Client: The target is the 4Fe-4S-binding domain of the Fe-S cluster biogenesis protein NfuA from Actinomycetes: MTIDQAQLEQLKQTLQADDYRLDVDVQGDSADVAIVAGPDACEECLVPKPLMQSMLAPVLGVQPDSIRLTYPTDKA

The starting nanobody, numbered sequentially: QVKLEESGGGLVQAGGSLRLSCAASGSTSDILIRGWFRQAPGKEREFVADINLDYDYTYYADSVKGRFTIYRDNYKNTVYLQMNSLKPEDTAVYYCNAVIPSSFTIYWGQGTQVTVSS

Co-folded model of the target and the binder:
């Protein structure tokens, strides 16, 4: 329900340090989340999606399985 | 560094129960996520369950929802996986993991075998 803005900003900064951008769109009790790799990012270095969903879910105020998570490697 | 040691695996008949334990030692204060994956022969490692330690938030794979329960003991620095209503398809090596959020580092245990006989 309520986004934890401080924790969300902290996650964005952690990803930015490795040249990822976190794009978030919360829609009621679900969310669309994309992680976009910059030119210096390791596209295959992200943790498995369920672990990322578990880190994001309480920060976004949604359930983990309600997060539609897109990784840079999804088109392979 | 973080060291993870699984225990509690074994052979059990279908419909039975087991409880897996994952004890953590070393530099454990920064761990955010503790969880379990499993790998059956000839298959890729798959997610089972995890817990977000800051929020006490749990997440389960659809195949185990309602049958498996993950929980922690803060004093023992241990995470448990209670597995009920076991099926032969649950047969796998179960690996516990721990995630450090500041670096996305994942530590893995050595694995414990769970075998469910039909």

Consultant: Every structure and binding outcome here is computed rather than measured.

Client: The first mutant changes the binder's Tyr57 to His and Thr58 to Ala. These CDR2 residues rest on target Pro58 and graze target Pro64, respectively. Is it correct to say it outperforms the starting design?

Consultant: Incorrect; predicted binding is on par. His57 trades Pro58 for target Pro64 and a hydrogen bond to target Gln63, while Ala58 has no lasting contact. Gains and losses may cancel. The start remains the working design.

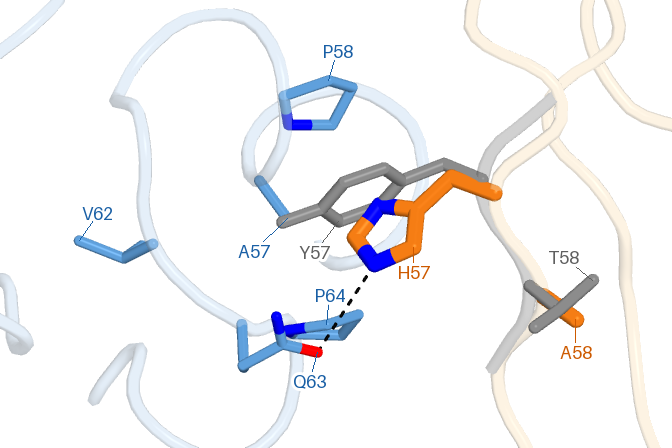
Tyr57 to His and Thr58 to Ala near target Pro58, Gln63 and Pro64, with old side chains gray, new ones orange and target residues blue. The close-ups each come from a single predicted structure, whose polar contacts are dashed; the description keeps to bonds found in a majority of the models.

Client: The binder's Asn97, in CDR3, only brushes target Leu51. Does Asn97 to Ser cost us anything?

Consultant: No cost; predicted binding holds. Serine, also small and polar, brushes Leu51 too. We keep Asn97.

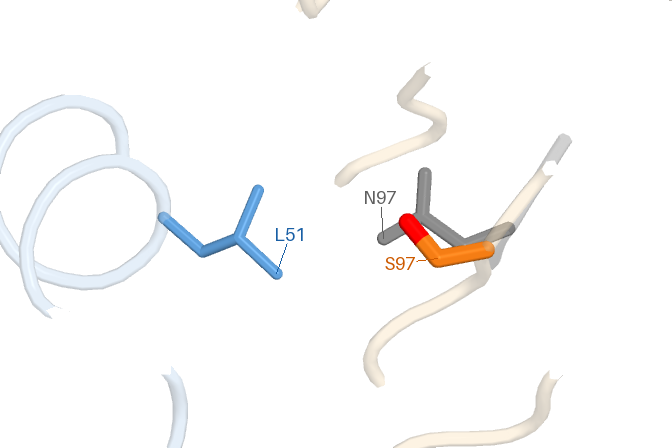
Asn97 to Ser beside target Leu51.

Client: Our Leu32, in CDR1, leans on target Met55. Leu32 to Tyr: good idea or bad idea?

Consultant: Neither, really. Modelled binding holds steady. The ring still meets Met55, apparently standing in for leucine here. Leu32 stays.

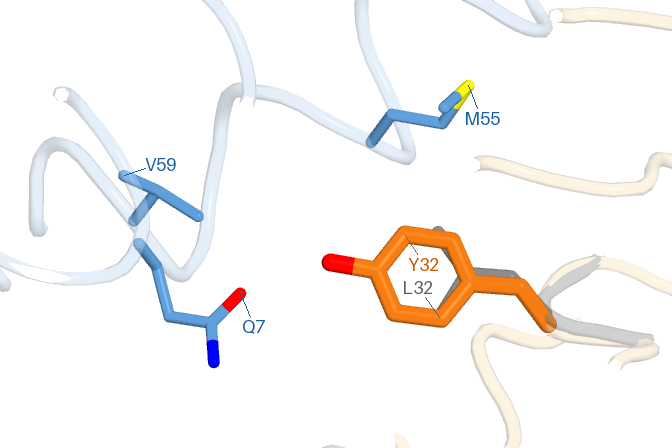
Leu32 to Tyr with target Gln7, Met55 and Val59.

Client: Next door, our Ile33 sits against target Ser54 and Met55. Is binding preserved, improved or reduced following Ile33 to Lys?

Consultant: Greatly reduced, in the prediction, and no reliable binding arrangement emerges. Burying a charge against this largely greasy stretch of helix is probably costly. Ile33 stays.

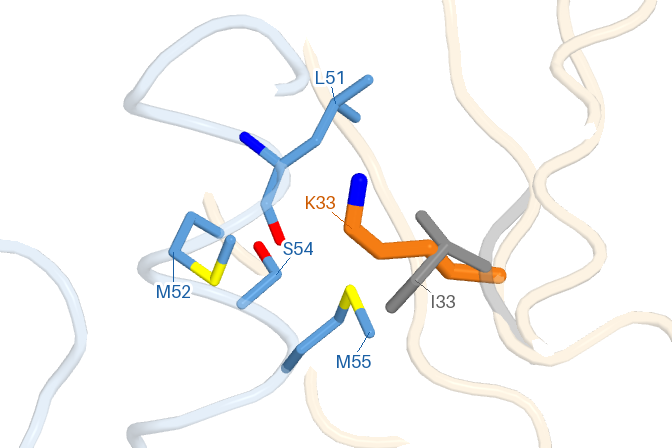
Ile33 to Lys, laid onto the earlier design's pose, with target Leu51, Ser54 and Met55.

Client: Our Ser102, in CDR3, grazes target Thr14. Is it correct that Ser102 to Ala outperforms the working design?

Consultant: Incorrect; the two are predicted to be level. Alanine grazes Thr14 as well, so the hydroxyl seems dispensable. The replacement isn't kept.

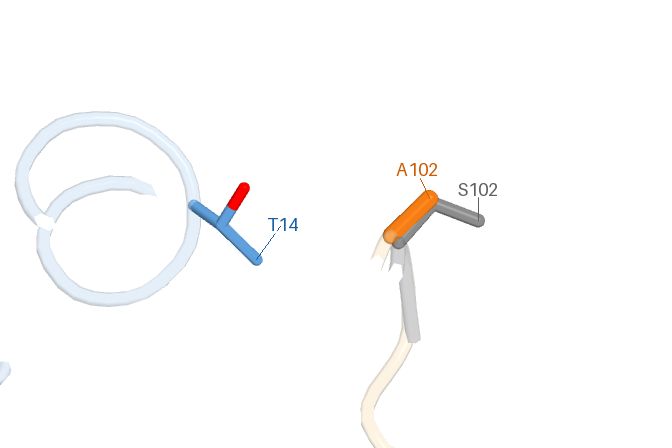
Ser102 to Ala beside target Thr14.

Client: Our Tyr55, in CDR2, hydrogen-bonds to target Asp4 and covers target Pro58 and Val59. Does Tyr55 to Pro cost us anything?

Consultant: Yes, predicted binding weakens. Proline keeps only Pro58, and our Leu32 leaves target Met55. New CDR3 contacts don't compensate, suggesting that tyrosine's reach and hydroxyl matter. Tyr55 stays.

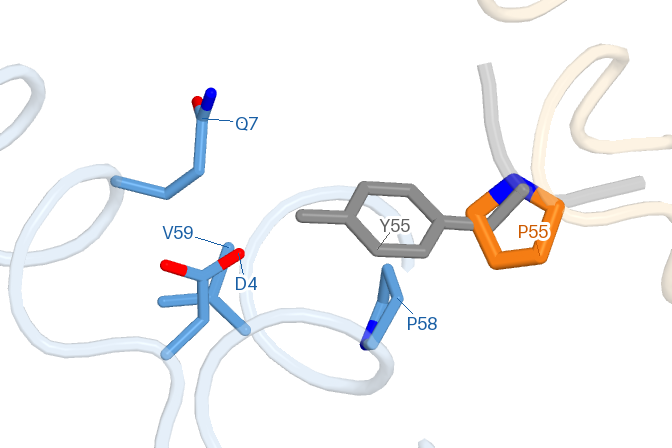
Tyr55 to Pro with target Asp4, Pro58 and Val59.

Client: Our Tyr59 lies across target Pro50, Gln53, Pro64 and Asp65, hydrogen-bonding to Gln53. Tyr59 to Arg: good idea or bad idea?

Consultant: Bad idea; expected affinity drops. Arginine gains a salt bridge to target Asp65 and further hydrogen bonds, but our Ile33 loses target Met55 and our Tyr57 loses target Pro58. Exposed polar bonds may not repay that hydrophobic packing. We keep Tyr59.

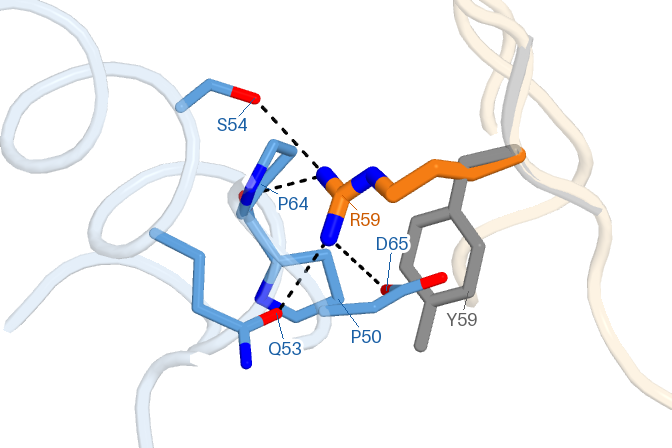
Tyr59 to Arg, with the old binder laid onto the new pose, among target Pro50, Gln53, Ser54, Pro64 and Asp65.

Client: Back to our Tyr57, resting on target Pro58. Is binding preserved, improved or reduced following Tyr57 to Leu?

Consultant: Improved, by prediction, so Leu57 enters the working design. It touches the same Pro58. A wholly nonpolar side chain may suit proline's ring, though the contacts alone don't explain the gain.

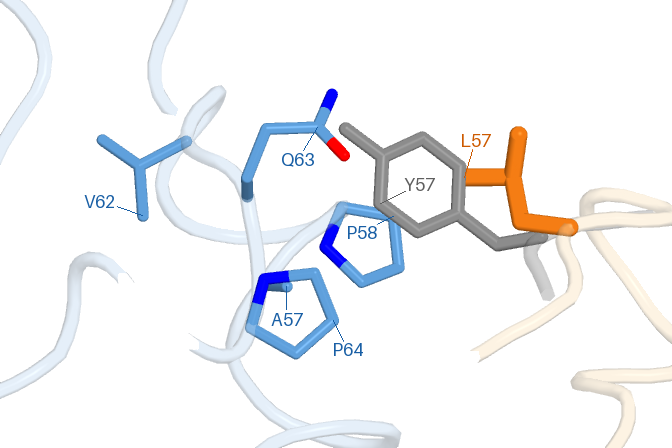
Tyr57 to Leu near target Ala57, Pro58 and Pro64.

Client: Our Ile106, in CDR3, touches target Val47. Is it correct that Ile106 to Leu outperforms the working design?

Consultant: Incorrect; computed binding is comparable. Leucine shifts to target Pro48 and Leu51, seemingly exchanging one greasy contact for another. Ile106 stays.

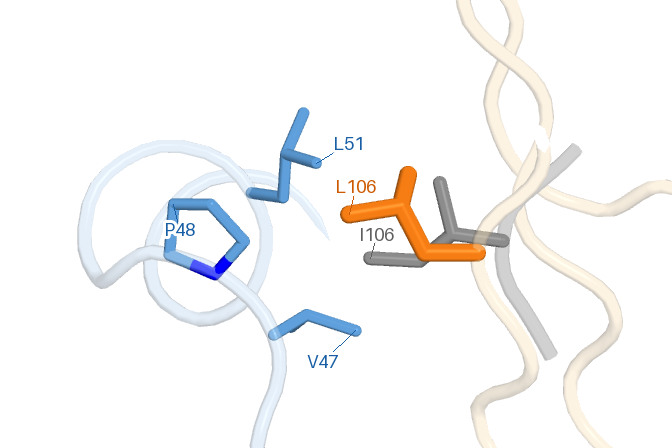
Ile106 to Leu with target Val47, Pro48 and Leu51.

Client: Does Ile33 to Tyr, where our isoleucine meets target Ser54 and Met55, cost us anything?

Consultant: Yes, predicted binding falls sharply, and the complex has no dependable pose. The ring is probably too bulky for this spot, so we keep Ile33.

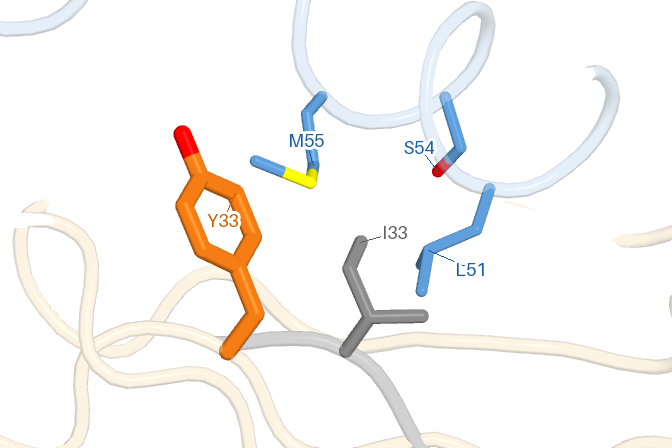
Ile33 to Tyr with target Leu51, Ser54 and Met55.

Client: Now Ile33 to Leu with Leu57 to Phe. The first touches target Ser54 and Met55, the second target Pro58. Good idea or bad idea?

Consultant: Good idea; predicted affinity rises, and both join the working design. Leu33 adds target Leu51 to its contacts, while Phe57 spreads over target Ala57, Pro58 and Pro64. Broader nonpolar coverage is the likely reason, but neither replacement can be credited alone.

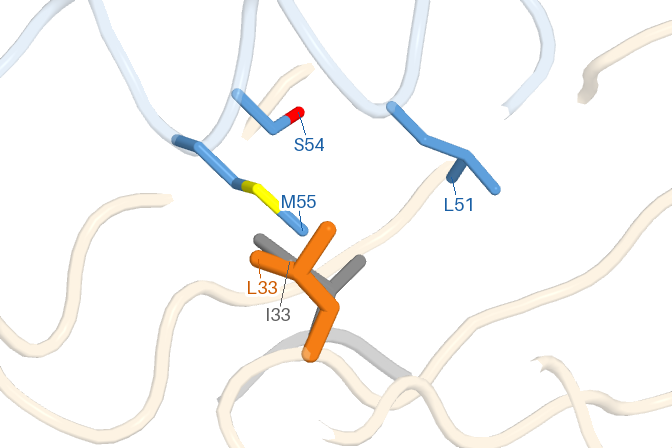
Ile33 to Leu with target Leu51, Ser54 and Met55.

Client: Our Leu32 touches target Met55, and our Asn52 hydrogen-bonds to the backbone of target Ser54. Is binding preserved, improved or reduced following Leu32 to Phe plus Asn52 to Tyr?

Consultant: Much reduced, the prediction says. Phe32 lets go of the target, and Tyr52 lies on target Ser54, Met55 and Pro58 without the backbone bond. That loss or crowding by the rings could be responsible. Neither is kept.

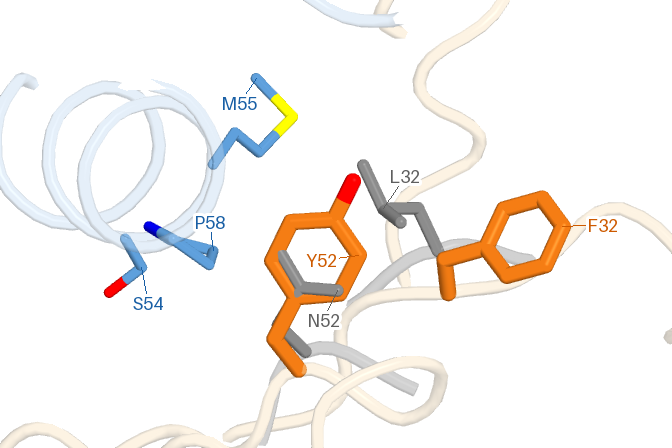
Asn52 to Tyr and Leu32 to Phe with target Ser54, Met55 and Pro58.

Client: Take Leu32 to Tyr again, with our leucine still on target Met55. Is it correct that it outperforms the present working design?

Consultant: Incorrect; it is predicted to underperform. Tyr32 reaches Met55, but our Val99 loses its contact with that residue. The same replacement is neutral in the starting design, so perhaps Leu33 and Phe57 leave less freedom to accommodate a ring. Leu32 stays.

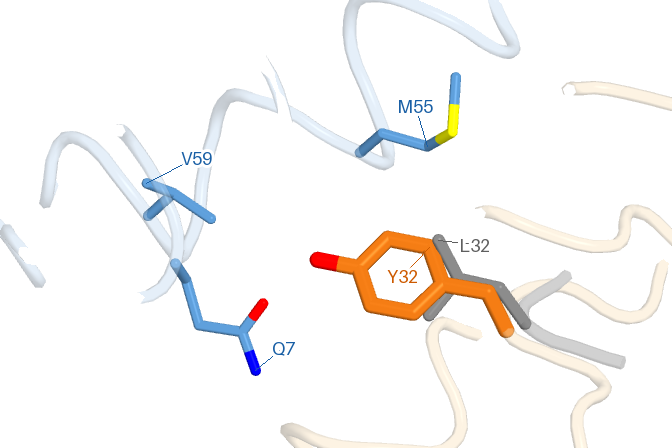
Leu32 to Tyr with target Gln7, Met55 and Val59.

Client: Next come Leu33 to Ser, Tyr55 to Thr and Phe57 to Tyr. On the target, our Leu33 touches Leu51, Ser54 and Met55; Tyr55 touches Asp4, Pro58 and Val59; and Phe57 touches Ala57, Pro58 and Pro64. Do they cost us anything?

Consultant: Yes, a great deal of predicted binding. Ser33 merely skims target Ser54, Thr55 disengages, and Tyr57 slides toward target Gln63, Pro64 and Asp65, hydrogen-bonding to the last. Together they probably strip too much hydrophobic cover from the helix. None is kept.

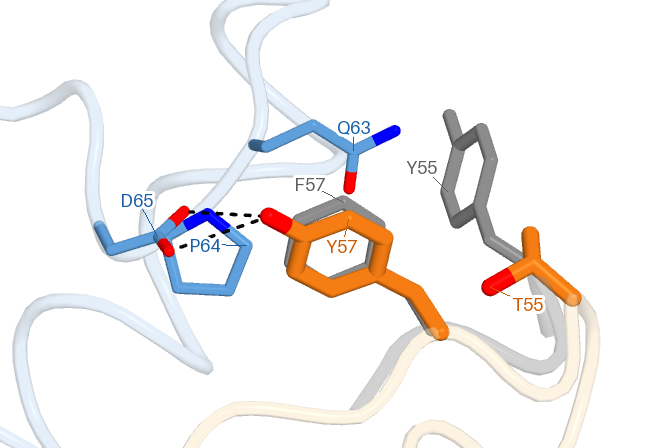
Phe57 to Tyr and Tyr55 to Thr, with the old binder laid onto the new pose, near target Gln63, Pro64 and Asp65.

Client: Ile106 to Met, where our isoleucine meets target Val47: good idea or bad idea?

Consultant: Neither; expected affinity barely moves. Methionine touches Val47 and adds target Pro48. This position seems content with various nonpolar chains, and Ile106 stays.

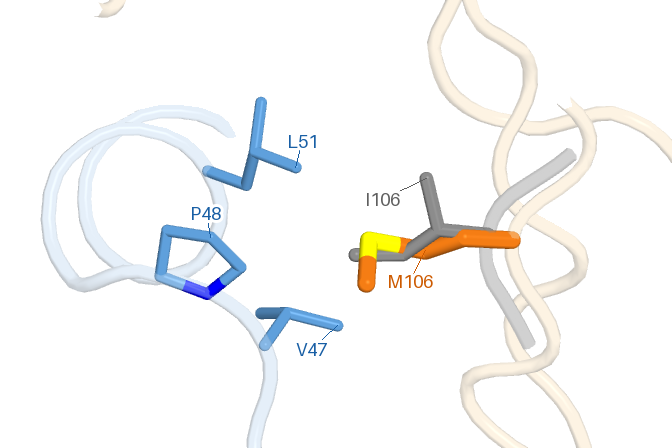
Ile106 to Met with target Val47, Pro48 and Leu51.

Client: Our Asp54, in CDR2, has no persistent partner on the target. Is binding preserved, improved or reduced following Asp54 to Arg?

Consultant: Improved, as modelled. The longer chain reaches target Gln7, lying against it and hydrogen-bonding to it. Swapping a negative charge for a positive one may also suit this acidic target. Arg54 joins the working design.

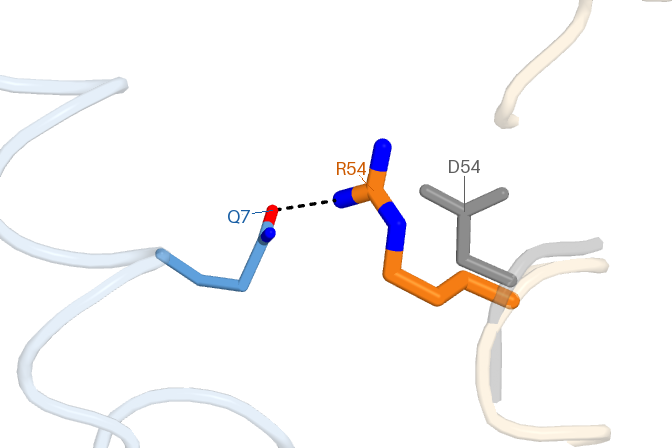
Asp54 to Arg beside target Gln7.

Client: Consider Arg54 to Asn, Phe57 to Ala and Phe104 to Arg. On the target, our Arg54 holds Gln7; Phe57 covers Ala57, Pro58 and Pro64; and CDR3's Phe104 nestles among Leu11, Thr14, Leu15, Val47, Met52 and Met55. Is it correct that this mutant outperforms the working design?

Consultant: Incorrect; its predicted binding is weaker. Our Asn54 hardly reaches Gln7, and our Ala57 loses touch. Arg104 leaves the hydrophobic pocket for target Tyr20, the Cys45 backbone and a salt bridge with Asp18. The vacated pocket plausibly hurts, but the effects can't be separated. We keep none.

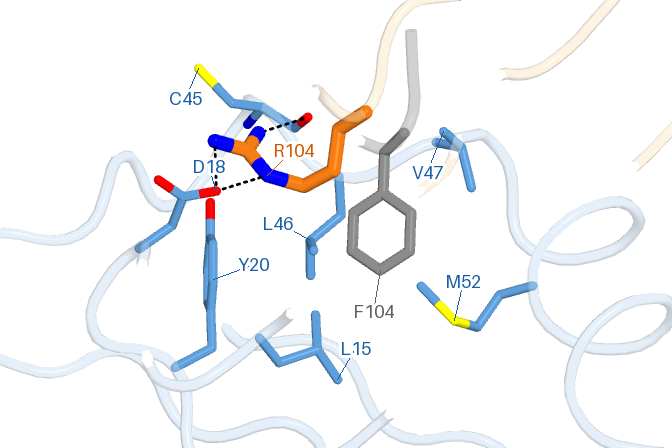
Phe104 to Arg with target Leu15, Asp18, Tyr20, Cys45, Val47 and Met52.

Client: Our Leu32 rests on target Met55, Ile100 has no regular contact, and Ser103 grazes target Thr14. Do Leu32 to Met, Ile100 to Leu and Ser103 to Arg cost us anything?

Consultant: No, predicted binding gains, and all three enter the working design. Met32 keeps Met55, Leu100 stays clear of the target, and Arg103 forms a salt bridge with target Asp18 while our Phe104 remains in its pocket, though off Val47. The bridge is an appealing explanation, but no mutant isolates it.

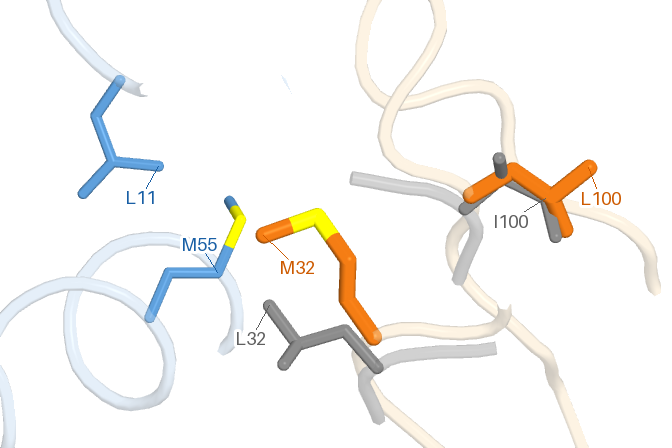
Leu32 to Met and Ile100 to Leu with target Leu11 and Met55.

Client: Our Asn97 still just brushes target Leu51. Asn97 to Ala: good idea or bad idea?

Consultant: Bad idea; computed binding drops. Alanine loses that faint contact, which hardly explains the result. Since serine is tolerated earlier, a polar group here may help support CDR3. Asn97 stays.

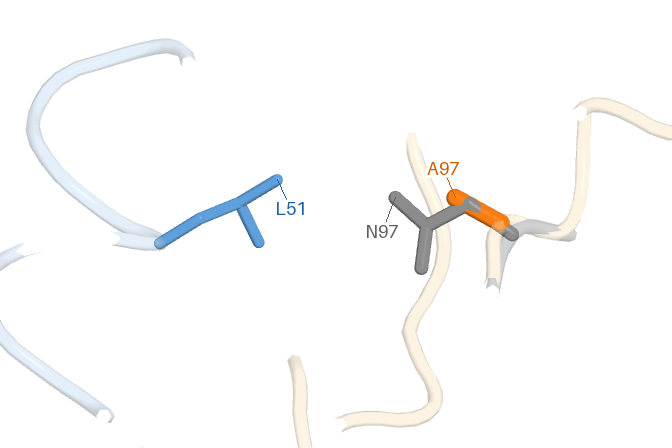
Asn97 to Ala beside target Leu51.

Client: Which design is best overall, and what does this target want?

Consultant: The best carries Met32, Leu33, Arg54, Phe57, Leu100 and Arg103. It has a confidently modelled interface and far better predicted binding than the start: QVKLEESGGGLVQAGGSLRLSCAASGSTSDIMLRGWFRQAPGKEREFVADINLRYDFTYYADSVKGRFTIYRDNYKNTVYLQMNSLKPEDTAVYYCNAVLPSRFTIYWGQGTQVTVSS

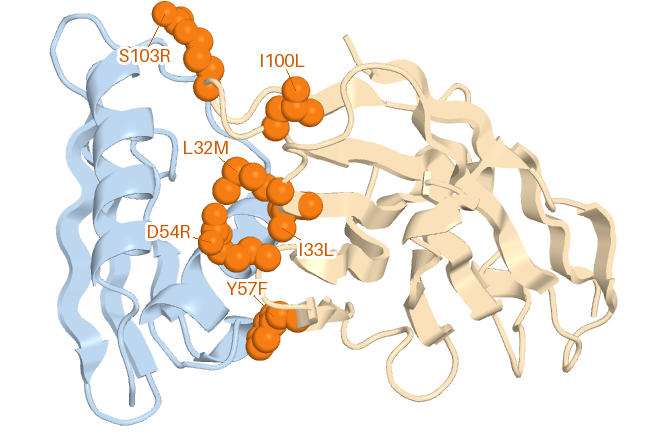
The final complex, with the target pale blue, the binder pale orange and side chains that differ from the start as orange spheres.

The predictions favor hydrophobic cover along the target's helix from Pro50 to Val59. On the binder, that means a medium aliphatic chain at 33, a flexible nonpolar one at 32, leucine or phenylalanine at 57, and framework Phe37 and Phe47 against target Leu51. Our Phe104 fills the pocket by target Leu15 and Met52, while position 106 accepts several nonpolar chains.

Around that core, they favor keeping our Tyr55 and Tyr59, which combine packing with hydrogen bonds, Asn52 on the target's Ser54 backbone, and a small polar residue at 97. Arginine suits the rim, at 54 for target Gln7 and possibly at 103 for target Asp18. They disfavor charge or bulk at 33, rings at 32 in the later designs, shrinking Tyr55, and giving up hydrophobic packing to gain a salt bridge.